A tryptophan in a loop, accompanied by a tyrosine and many acidic side chains, was the most distinctive residue of the site on the target, a DUF4259 domain-containing protein from Streptomyces. The binder was a miniprotein of 79 residues. All structures were predicted, and every verdict on binding was computed from them rather than measured.

Target sequence: MSVAPGTMPSSEKPYQEPCMGTWGTGPFDSDLAADFVDELEGLTHQQVIDVLERAFQRVTDSGECVDGGDGAEAVAAGALVASALPDSPLVIDPDDGPREALPELPGSLRVSAGLALNRVLQDGSEMATGWVDSADADQWRQEVRQILQALEAPADH

Starting binder sequence: QEIVFTKKDLKFLRANKKEYKRLRRLAKENPEALKAKMEAFMETDPEAARRFMKAHIFFFTGPRLKKFKPFFYRLLRRQ

Predicted complex (target, then binder):
Amino acid sequence: MSVAPGTMPSSEKPYQEPCMGTWGTGPFDSDLAADFVDELEGLTHQQVIDVLERAFQRVTDSGECVDGGDGAEAVAAGALVASALPDSPLVIDPDDGPREALPELPGSLRVSAGLALNRVLQDGSEMATGWVDSADADQWRQEVRQILQALEAPADH
Amino acid sequence: QEIVFTKKDLKFLRANKKEYKRLRRLAKENPEALKAKMEAFMETDPEAARRFMKAHIFFFTGPRLKKFKPFFYRLLRRQ
Repeated sequence: MSVAPGTMPSSEKPYQEPCMGTWGTGPFDSDLAADFVDELEGLTHQQVIDVLERAFQRVTDSGECVDGGDGAEAVAAGALVASALPDSPLVIDPDDGPREALPELPGSLRVSAGLALNRVLQDGSEMATGWVDSADADQWRQEVRQILQALEAPADH
Repeated sequence: QEIVFTKKDLKFLRANKKEYKRLRRLAKENPEALKAKMEAFMETDPEAARRFMKAHIFFFTGPRLKKFKPFFYRLLRRQ
């Protein structure tokens, strides 16, 4: 007695999202990331800085497991910080970024961003391990590393 | 009558991310304008409109945008 081989083409199968609801591999390609950016509208300069810092702290303060939503928000926040650095190679699509220009950001935020994004890439991060398609996981990791490279570029250049 | 988001839908969405993101922002800024736009979209390119509405149903998990799901289900079921 045998089980019939595959009855549905792979393109017709239900797609299972990563645990944070992403439609792509970019830093703004999830409901949570897009909402995070939109929530910056109307905040004071200090409130923007605080929101960005808290996004990084939620990741770095995590124990052995980083929530996928916290990871998604931290990656979005990291992309914003990286794009705001002088001579940043990271360009944010106007459709992804905040409607208001970011305030001047303290240098400590750059450090916090780097720590958080390195943590998001490691084991125990739901965003690192939640991809159904390994090609998507690889592409996502490459995009996070590009953000990290922008954060780690020498400031005196 | 379950709406299913497939890998083919995801491929379409990724190829059209710019428009999808604009629709998400419109939904937050002017809900009635979004509804009118999607009704018109169903007239001009119903296959693309259906794929975007399935994407909105699948990804609108936040409290601000979840409320559009019944509207999208109504349009999808019109056929």

In the starting model, binder residues F5, L10, L13, Y20, F58 and F59 gathered around the target's Y15 and W23. Lysines and arginines along the binder's first helix paired with target carboxylates, including D29, D31, D35, D38, D95 and D96. Each mutant was made from, and compared with, the best design so far, termed the parent.

The first mutant carried H56R, in the third helix, where the histidine had no stable contact with the target. The modelled interface improved, and the mutant became the parent. R56 formed a salt bridge with target D31, suggesting that the longer, reliably charged side chain reached a carboxylate that histidine had left unused.

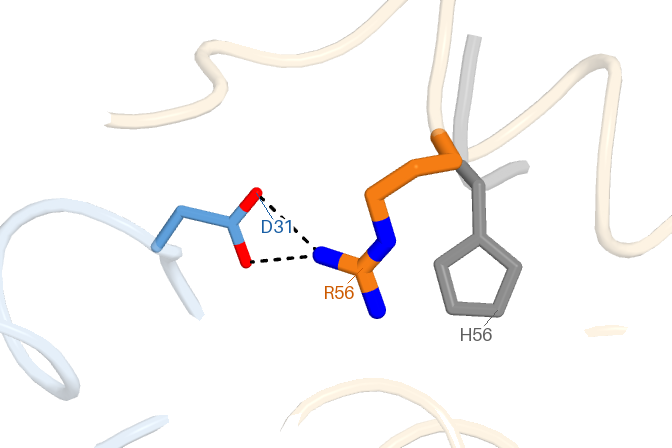
H56R beside target D31, with the old side chain in gray, the new one in orange and target residues in blue. In every panel, a dashed line is a polar contact in that particular model; only those that persist from model to model count as bonds in the text.

R24D reversed the charge of a first-helix arginine that paired with target D31, D35 and D38 and rested against A34. It was predicted to be strongly deleterious and was discarded. The binder could no longer be placed on the target with confidence, plausibly because an acid facing this acidic cluster turned attraction into repulsion.

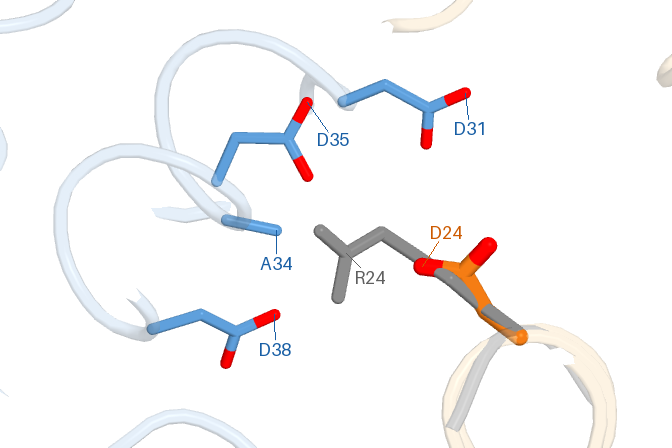
R24D, superimposed on the parent's pose, with target D31, A34, D35 and D38.

G62S added a side chain in the loop after the third helix, where glycine had made no lasting target contact. The mutation was computed to be favorable and was retained. S62 formed a hydrogen bond with target D35; a small hydroxyl group probably suited the edge of the acidic patch, and may also have limited the loop's flexibility.

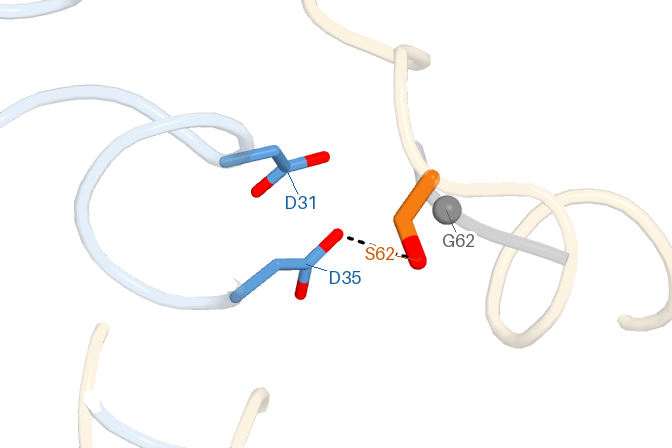
G62S with target D31 and D35.

The next mutant combined L13V, F58I and Y73K. L13, in the first helix, lay against target W23, and F58, in the third, against target Y15 and E17, whereas Y73, in the fourth, had no regular partner. The modelled interface deteriorated, so the parent stood. V13 still reached W23, but I58 lacked steady contacts, and binder V4 parted from target P14. Loss of the phenyl ring was a likely contributor, although its effect was not isolated.

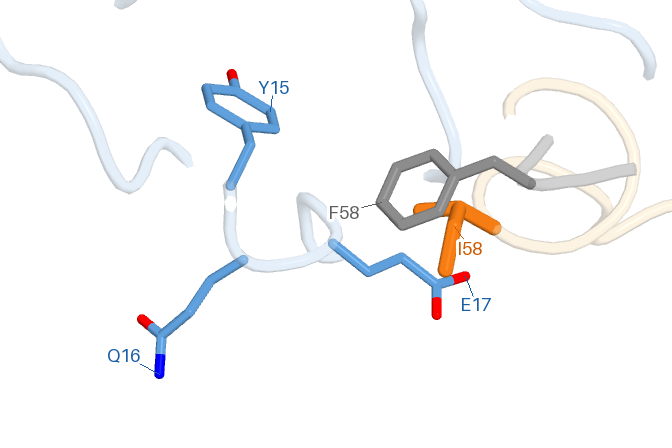
F58I with target Y15, Q16 and E17.

F5W enlarged a residue in the binder's N-terminal loop that both leaned on target Y15 and shared a main-chain hydrogen bond with it. The result was computed to be highly unfavorable, and the mutant was dropped. W5 still touched Y15, but the hydrogen bond disappeared, as did the contact between binder F58 and that tyrosine. The bulkier indole may have pushed the two backbones out of alignment.

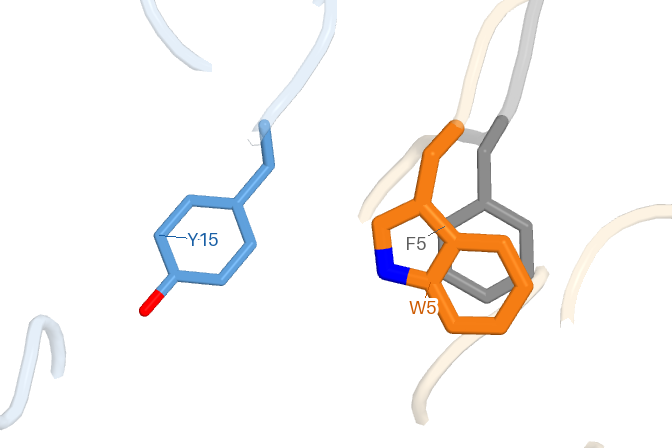
F5W with target Y15.

F5E, K7Y and R14E were introduced together. F5 and the first-helix K7 both contacted target Y15, while R14 donated a hydrogen bond to the backbone of target W23 and paired with target D136. Predicted to be severely deleterious, the set was not kept. No reliable bound arrangement emerged, so new contacts could not be assigned. Removing an aromatic anchor and bringing extra acids toward an acidic surface could each have contributed.

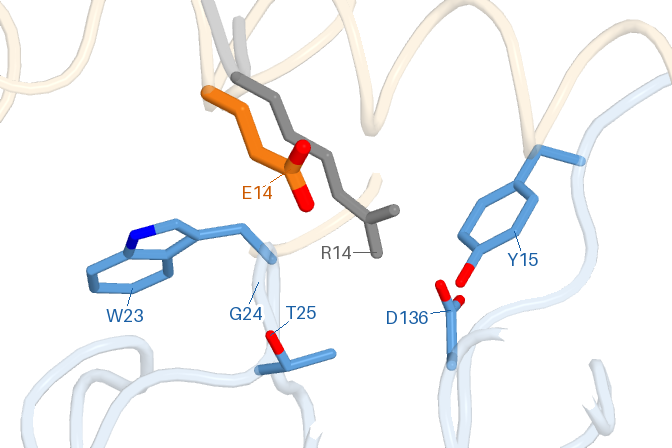
R14E, superimposed on the parent's pose, with target Y15, W23, G24, T25 and D136.

L10V, K17R and E29W all fell in the first helix. In the parent, L10 touched target Y15, K17 lay along target W23 and paired with target D29, and E29 formed a salt bridge with target R99. The modelled interface deteriorated sharply, leaving the parent in place. V10 kept its contact, and R17 kept the salt bridge but left W23. W29 lay against target D38 and R99 without a charge to offer. The lost ion pair and reduced packing may both have mattered, and a new bridge from binder K28 to target E39 apparently did not compensate.

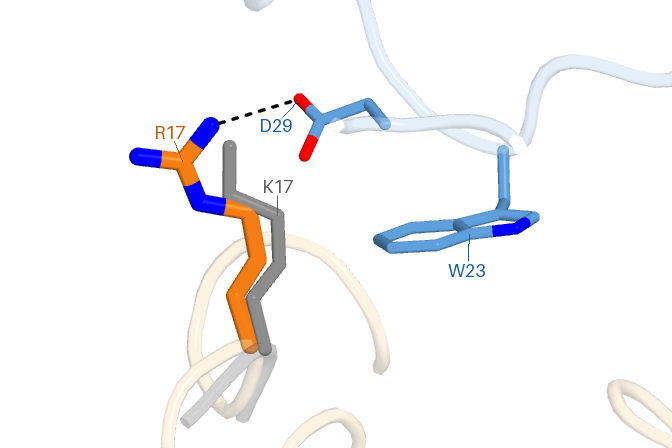
K17R with target W23 and D29.

F60A trimmed a phenylalanine, in the loop after the third helix, that only grazed target D31. This mutation was predicted to be beneficial and joined H56R and G62S in the parent. A60 was similarly peripheral, but binder R24 gained a hydrogen bond to the backbone of D31, and F59 reached target P18, while K7 left target Y15. The benefit therefore seemed indirect, perhaps because removing a bulky ring let its neighbours settle.

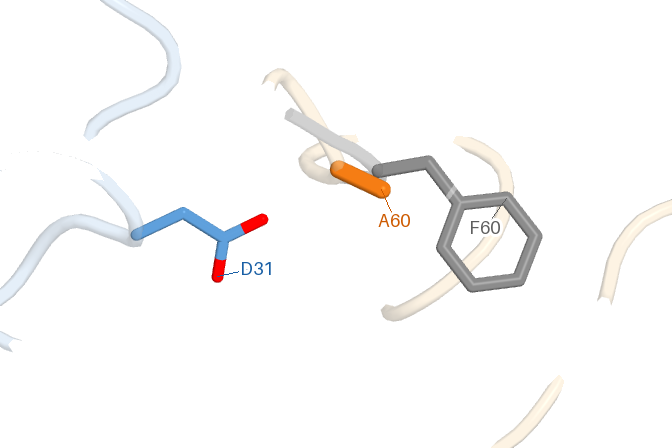
F60A with target D31.

S62K replaced the loop serine, which in this parent only brushed target D31 and D35. The change was computed to be unfavorable, and serine was kept. K62 rested against D35 without forming a salt bridge. That aspartate paired with binder R64 in place of K28, and F59 lost target P18. The long side chain may have disturbed the existing charge network more than it extended it.

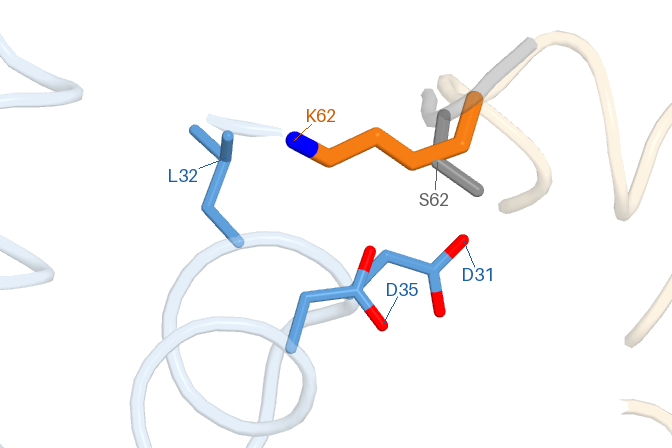
S62K with target D31, L32 and D35.

K69S shortened a fourth-helix lysine that had no persistent contact with the target. A large deterioration of the modelled interface followed, and the mutation was rejected. S69 likewise found no partner; elsewhere, K7 regained target Y15 and F59 lost target P18. These small shifts did not explain so large an effect.

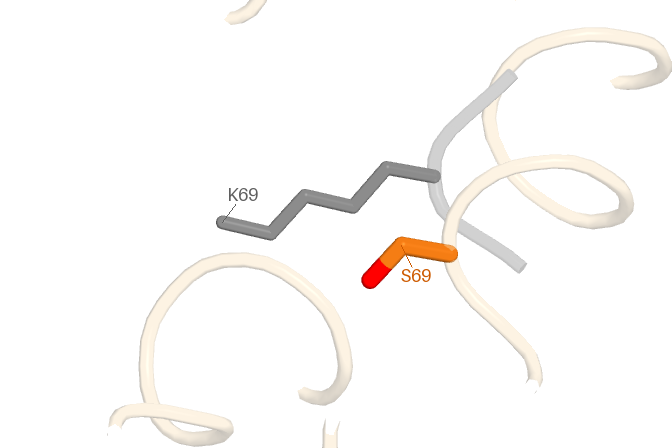
K69S, with no target residue near enough to be drawn.

Another first-helix mutant carried K7Q, K21H and R24P. K7 touched target S11 and shared a backbone hydrogen bond with target K13, K21 paired with target D29 and D96, and R24 engaged target D31, A34, D35 and D38. The combination was predicted to be strongly deleterious and was set aside. Q7 preserved the lysine's contacts, but H21 exchanged its salt bridges for contact with target F28, and P24 held on to nothing. Binder K28 also lost D35 and D38, which paired with binder R64 instead. The likely causes were the loss of positive charge and the strain that proline imposes within a helix.

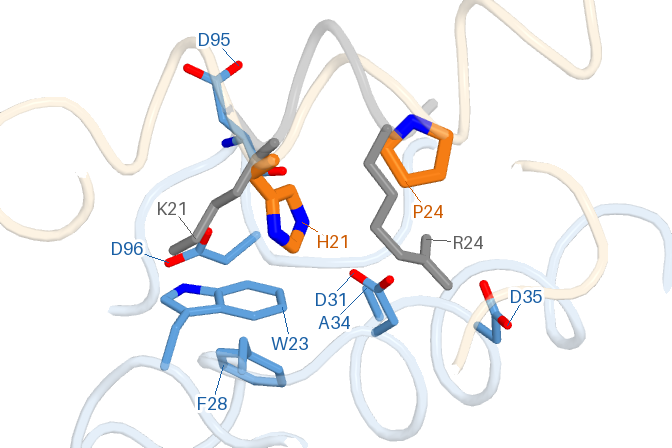
K21H and R24P with target W23, F28, D31, A34, D35, D95 and D96.

F58Y added a hydroxyl to the ring that now lay along target Y15, Q16, E17 and P18. It was computed to be unfavorable, so phenylalanine remained. Y58 retained only E17, and the neighbouring F59 lost P18. This single mutation suggested that the target loop accommodated a plain phenyl ring more readily than a longer one with a polar tip.

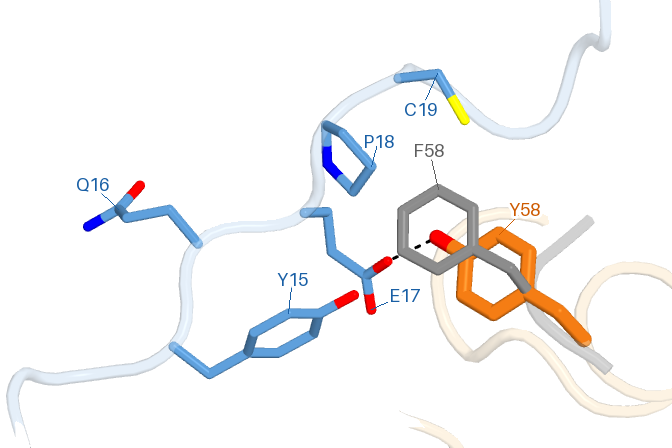
F58Y with target Y15, Q16, E17, P18 and C19.

K17M, A48K and F58H altered, respectively, the lysine paired with target D29, a third-helix alanine without a steady partner, and the ring spanning target Y15 to P18. The modelled interface deteriorated greatly, and none was carried forward. M17 touched target W23 but could not form a salt bridge, K48 remained unengaged, and H58 contacted only target E17. Losses of charge pairing and of nonpolar packing probably acted together.

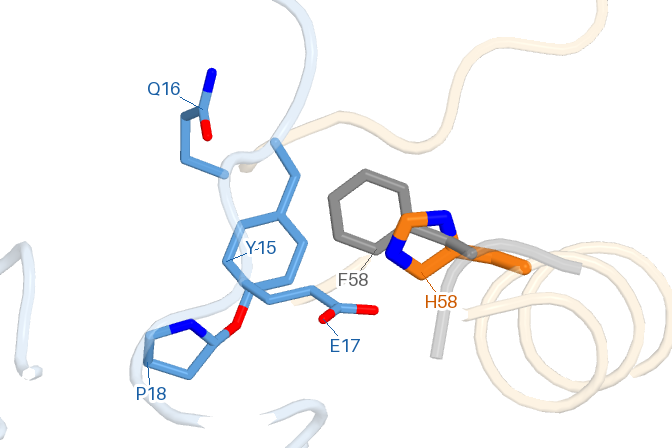
F58H with target Y15, Q16, E17 and P18.

R25Q was then combined with F58L and F59Y. R25, in the first helix, paired with target D38 and bonded to the backbone of G97, though it sat near the target's like-charged R99. F58 covered target Y15 to P18, and F59 contacted target Y15, P18, G21, T22 and W23. This mutant was computed to be highly unfavorable and was abandoned. Q25 merely skimmed R99 and L58 skimmed target M20, while Y59 lay on M20 and G21. Binder Y20 gained a hydrogen bond to target D31, but F5 and K7 lost their main-chain bonds to the target. Disruption of the aromatic cluster may have spread to the N-terminus, though the lost arginine could also have mattered.

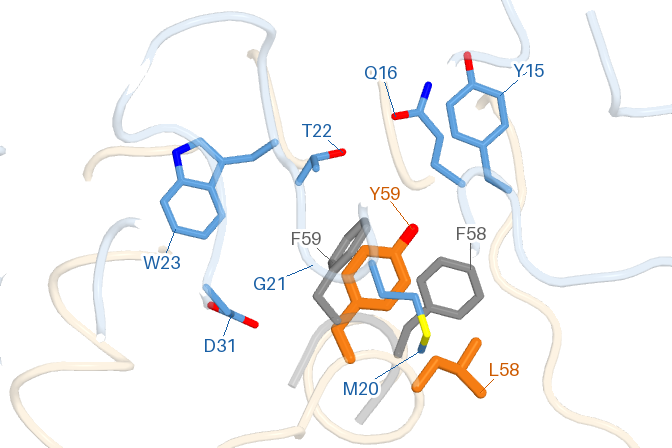
F59Y and F58L with target Y15, Q16, M20, G21, T22, W23 and D31.

In the mutant bearing R24Y, K28N and L65R, the first two mutations replaced residues paired with target D35 and D38, and in the case of R24 also D31. L65 had made only glancing contact with D31. The set was predicted to be deleterious, and the parent was unchanged. The binder shifted on the target, with Y24 lying across D31, A34 and D35 and hydrogen bonding to the last, while N28 and R65 made marginal contacts. New hydrogen bonds, including those from Y20 to target D31 and S62 to target E17, may have partly offset the missing salt bridges.

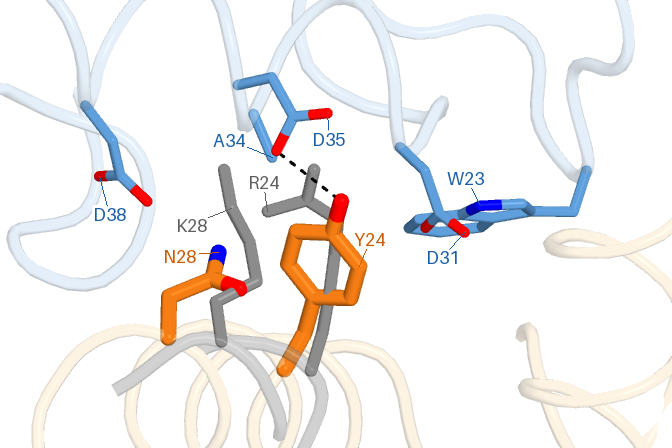
R24Y and K28N with target W23, D31, A34, D35 and D38.

Y20F, E29D and F72L changed a first-helix tyrosine resting on target W23, the glutamate paired with target R99, and a fourth-helix phenylalanine with no consistent target contact. The modelled interface improved, and all three were adopted. F20 stayed against W23, and the binder's D29 preserved the bridge to R99. R25 gained a hydrogen bond to the backbone of target P94, and S62 and K7 recovered target D35 and Y15, respectively, although F59 lost target P18. Keeping the chemistry while shortening the side chains may have allowed a closer fit, but no single mutation could be credited.

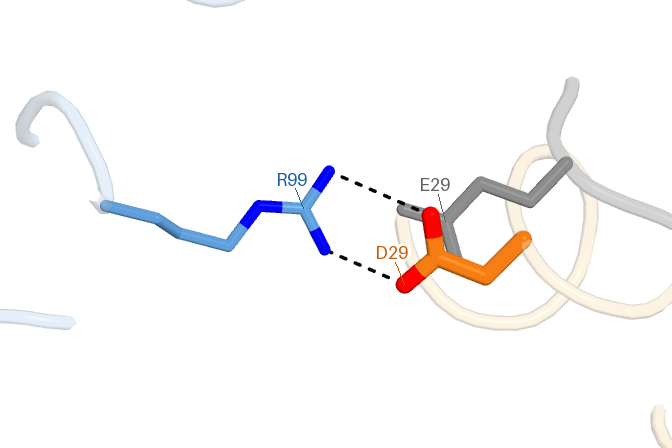
E29D with target R99.

This mutant was the best design overall. It carried Y20F, E29D, H56R, F60A, G62S and F72L, and its interface was predicted with confidence and computed to be far more favorable than that of the starting binder.

Final binder sequence: QEIVFTKKDLKFLRANKKEFKRLRRLAKDNPEALKAKMEAFMETDPEAARRFMKARIFFATSPRLKKFKPFLYRLLRRQ

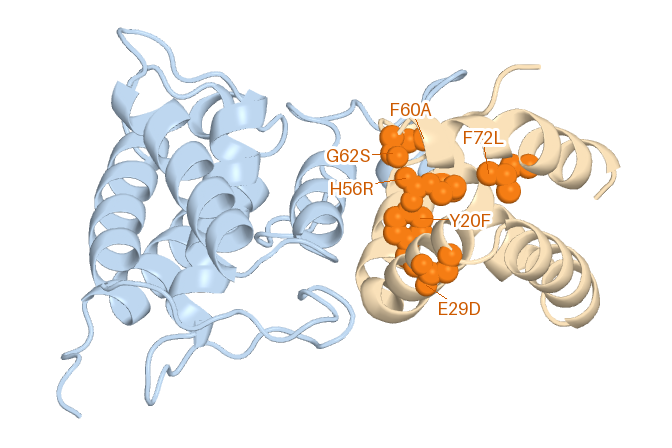
The final complex, with the target in pale blue, the binder in pale orange and side chains that differ from the start as orange spheres.

Taken together, the predictions favored a binder with a nonpolar cluster around target Y15 and W23 and a basic helix facing the aspartates. In the cluster, phenylalanine was preferred at positions 5 and 58, where even tryptophan and tyrosine, respectively, were unfavorable. L10, L13, F20 and F59 completed the packing, though they were varied only in combinations, and the backbones of F5, K7 and K8 bonded to the target's main chain.

On the charged face, the models favored arginine at position 24, opposite target D31, D35 and D38, and at position 56, opposite D31. Binder R14, K17, K18, K21, R22, R25 and K28 supplied further salt bridges, while an acid at position 29 matched target R99. Small residues suited the loop, with alanine at 60 and serine at 62. The predictions disfavored mutants that placed acidic or neutral residues, including proline, at the basic positions, reshaped the contacting phenylalanines, or put lysine at 62. They also favored keeping K69, showing that a residue without a steady target contact was not necessarily free to change.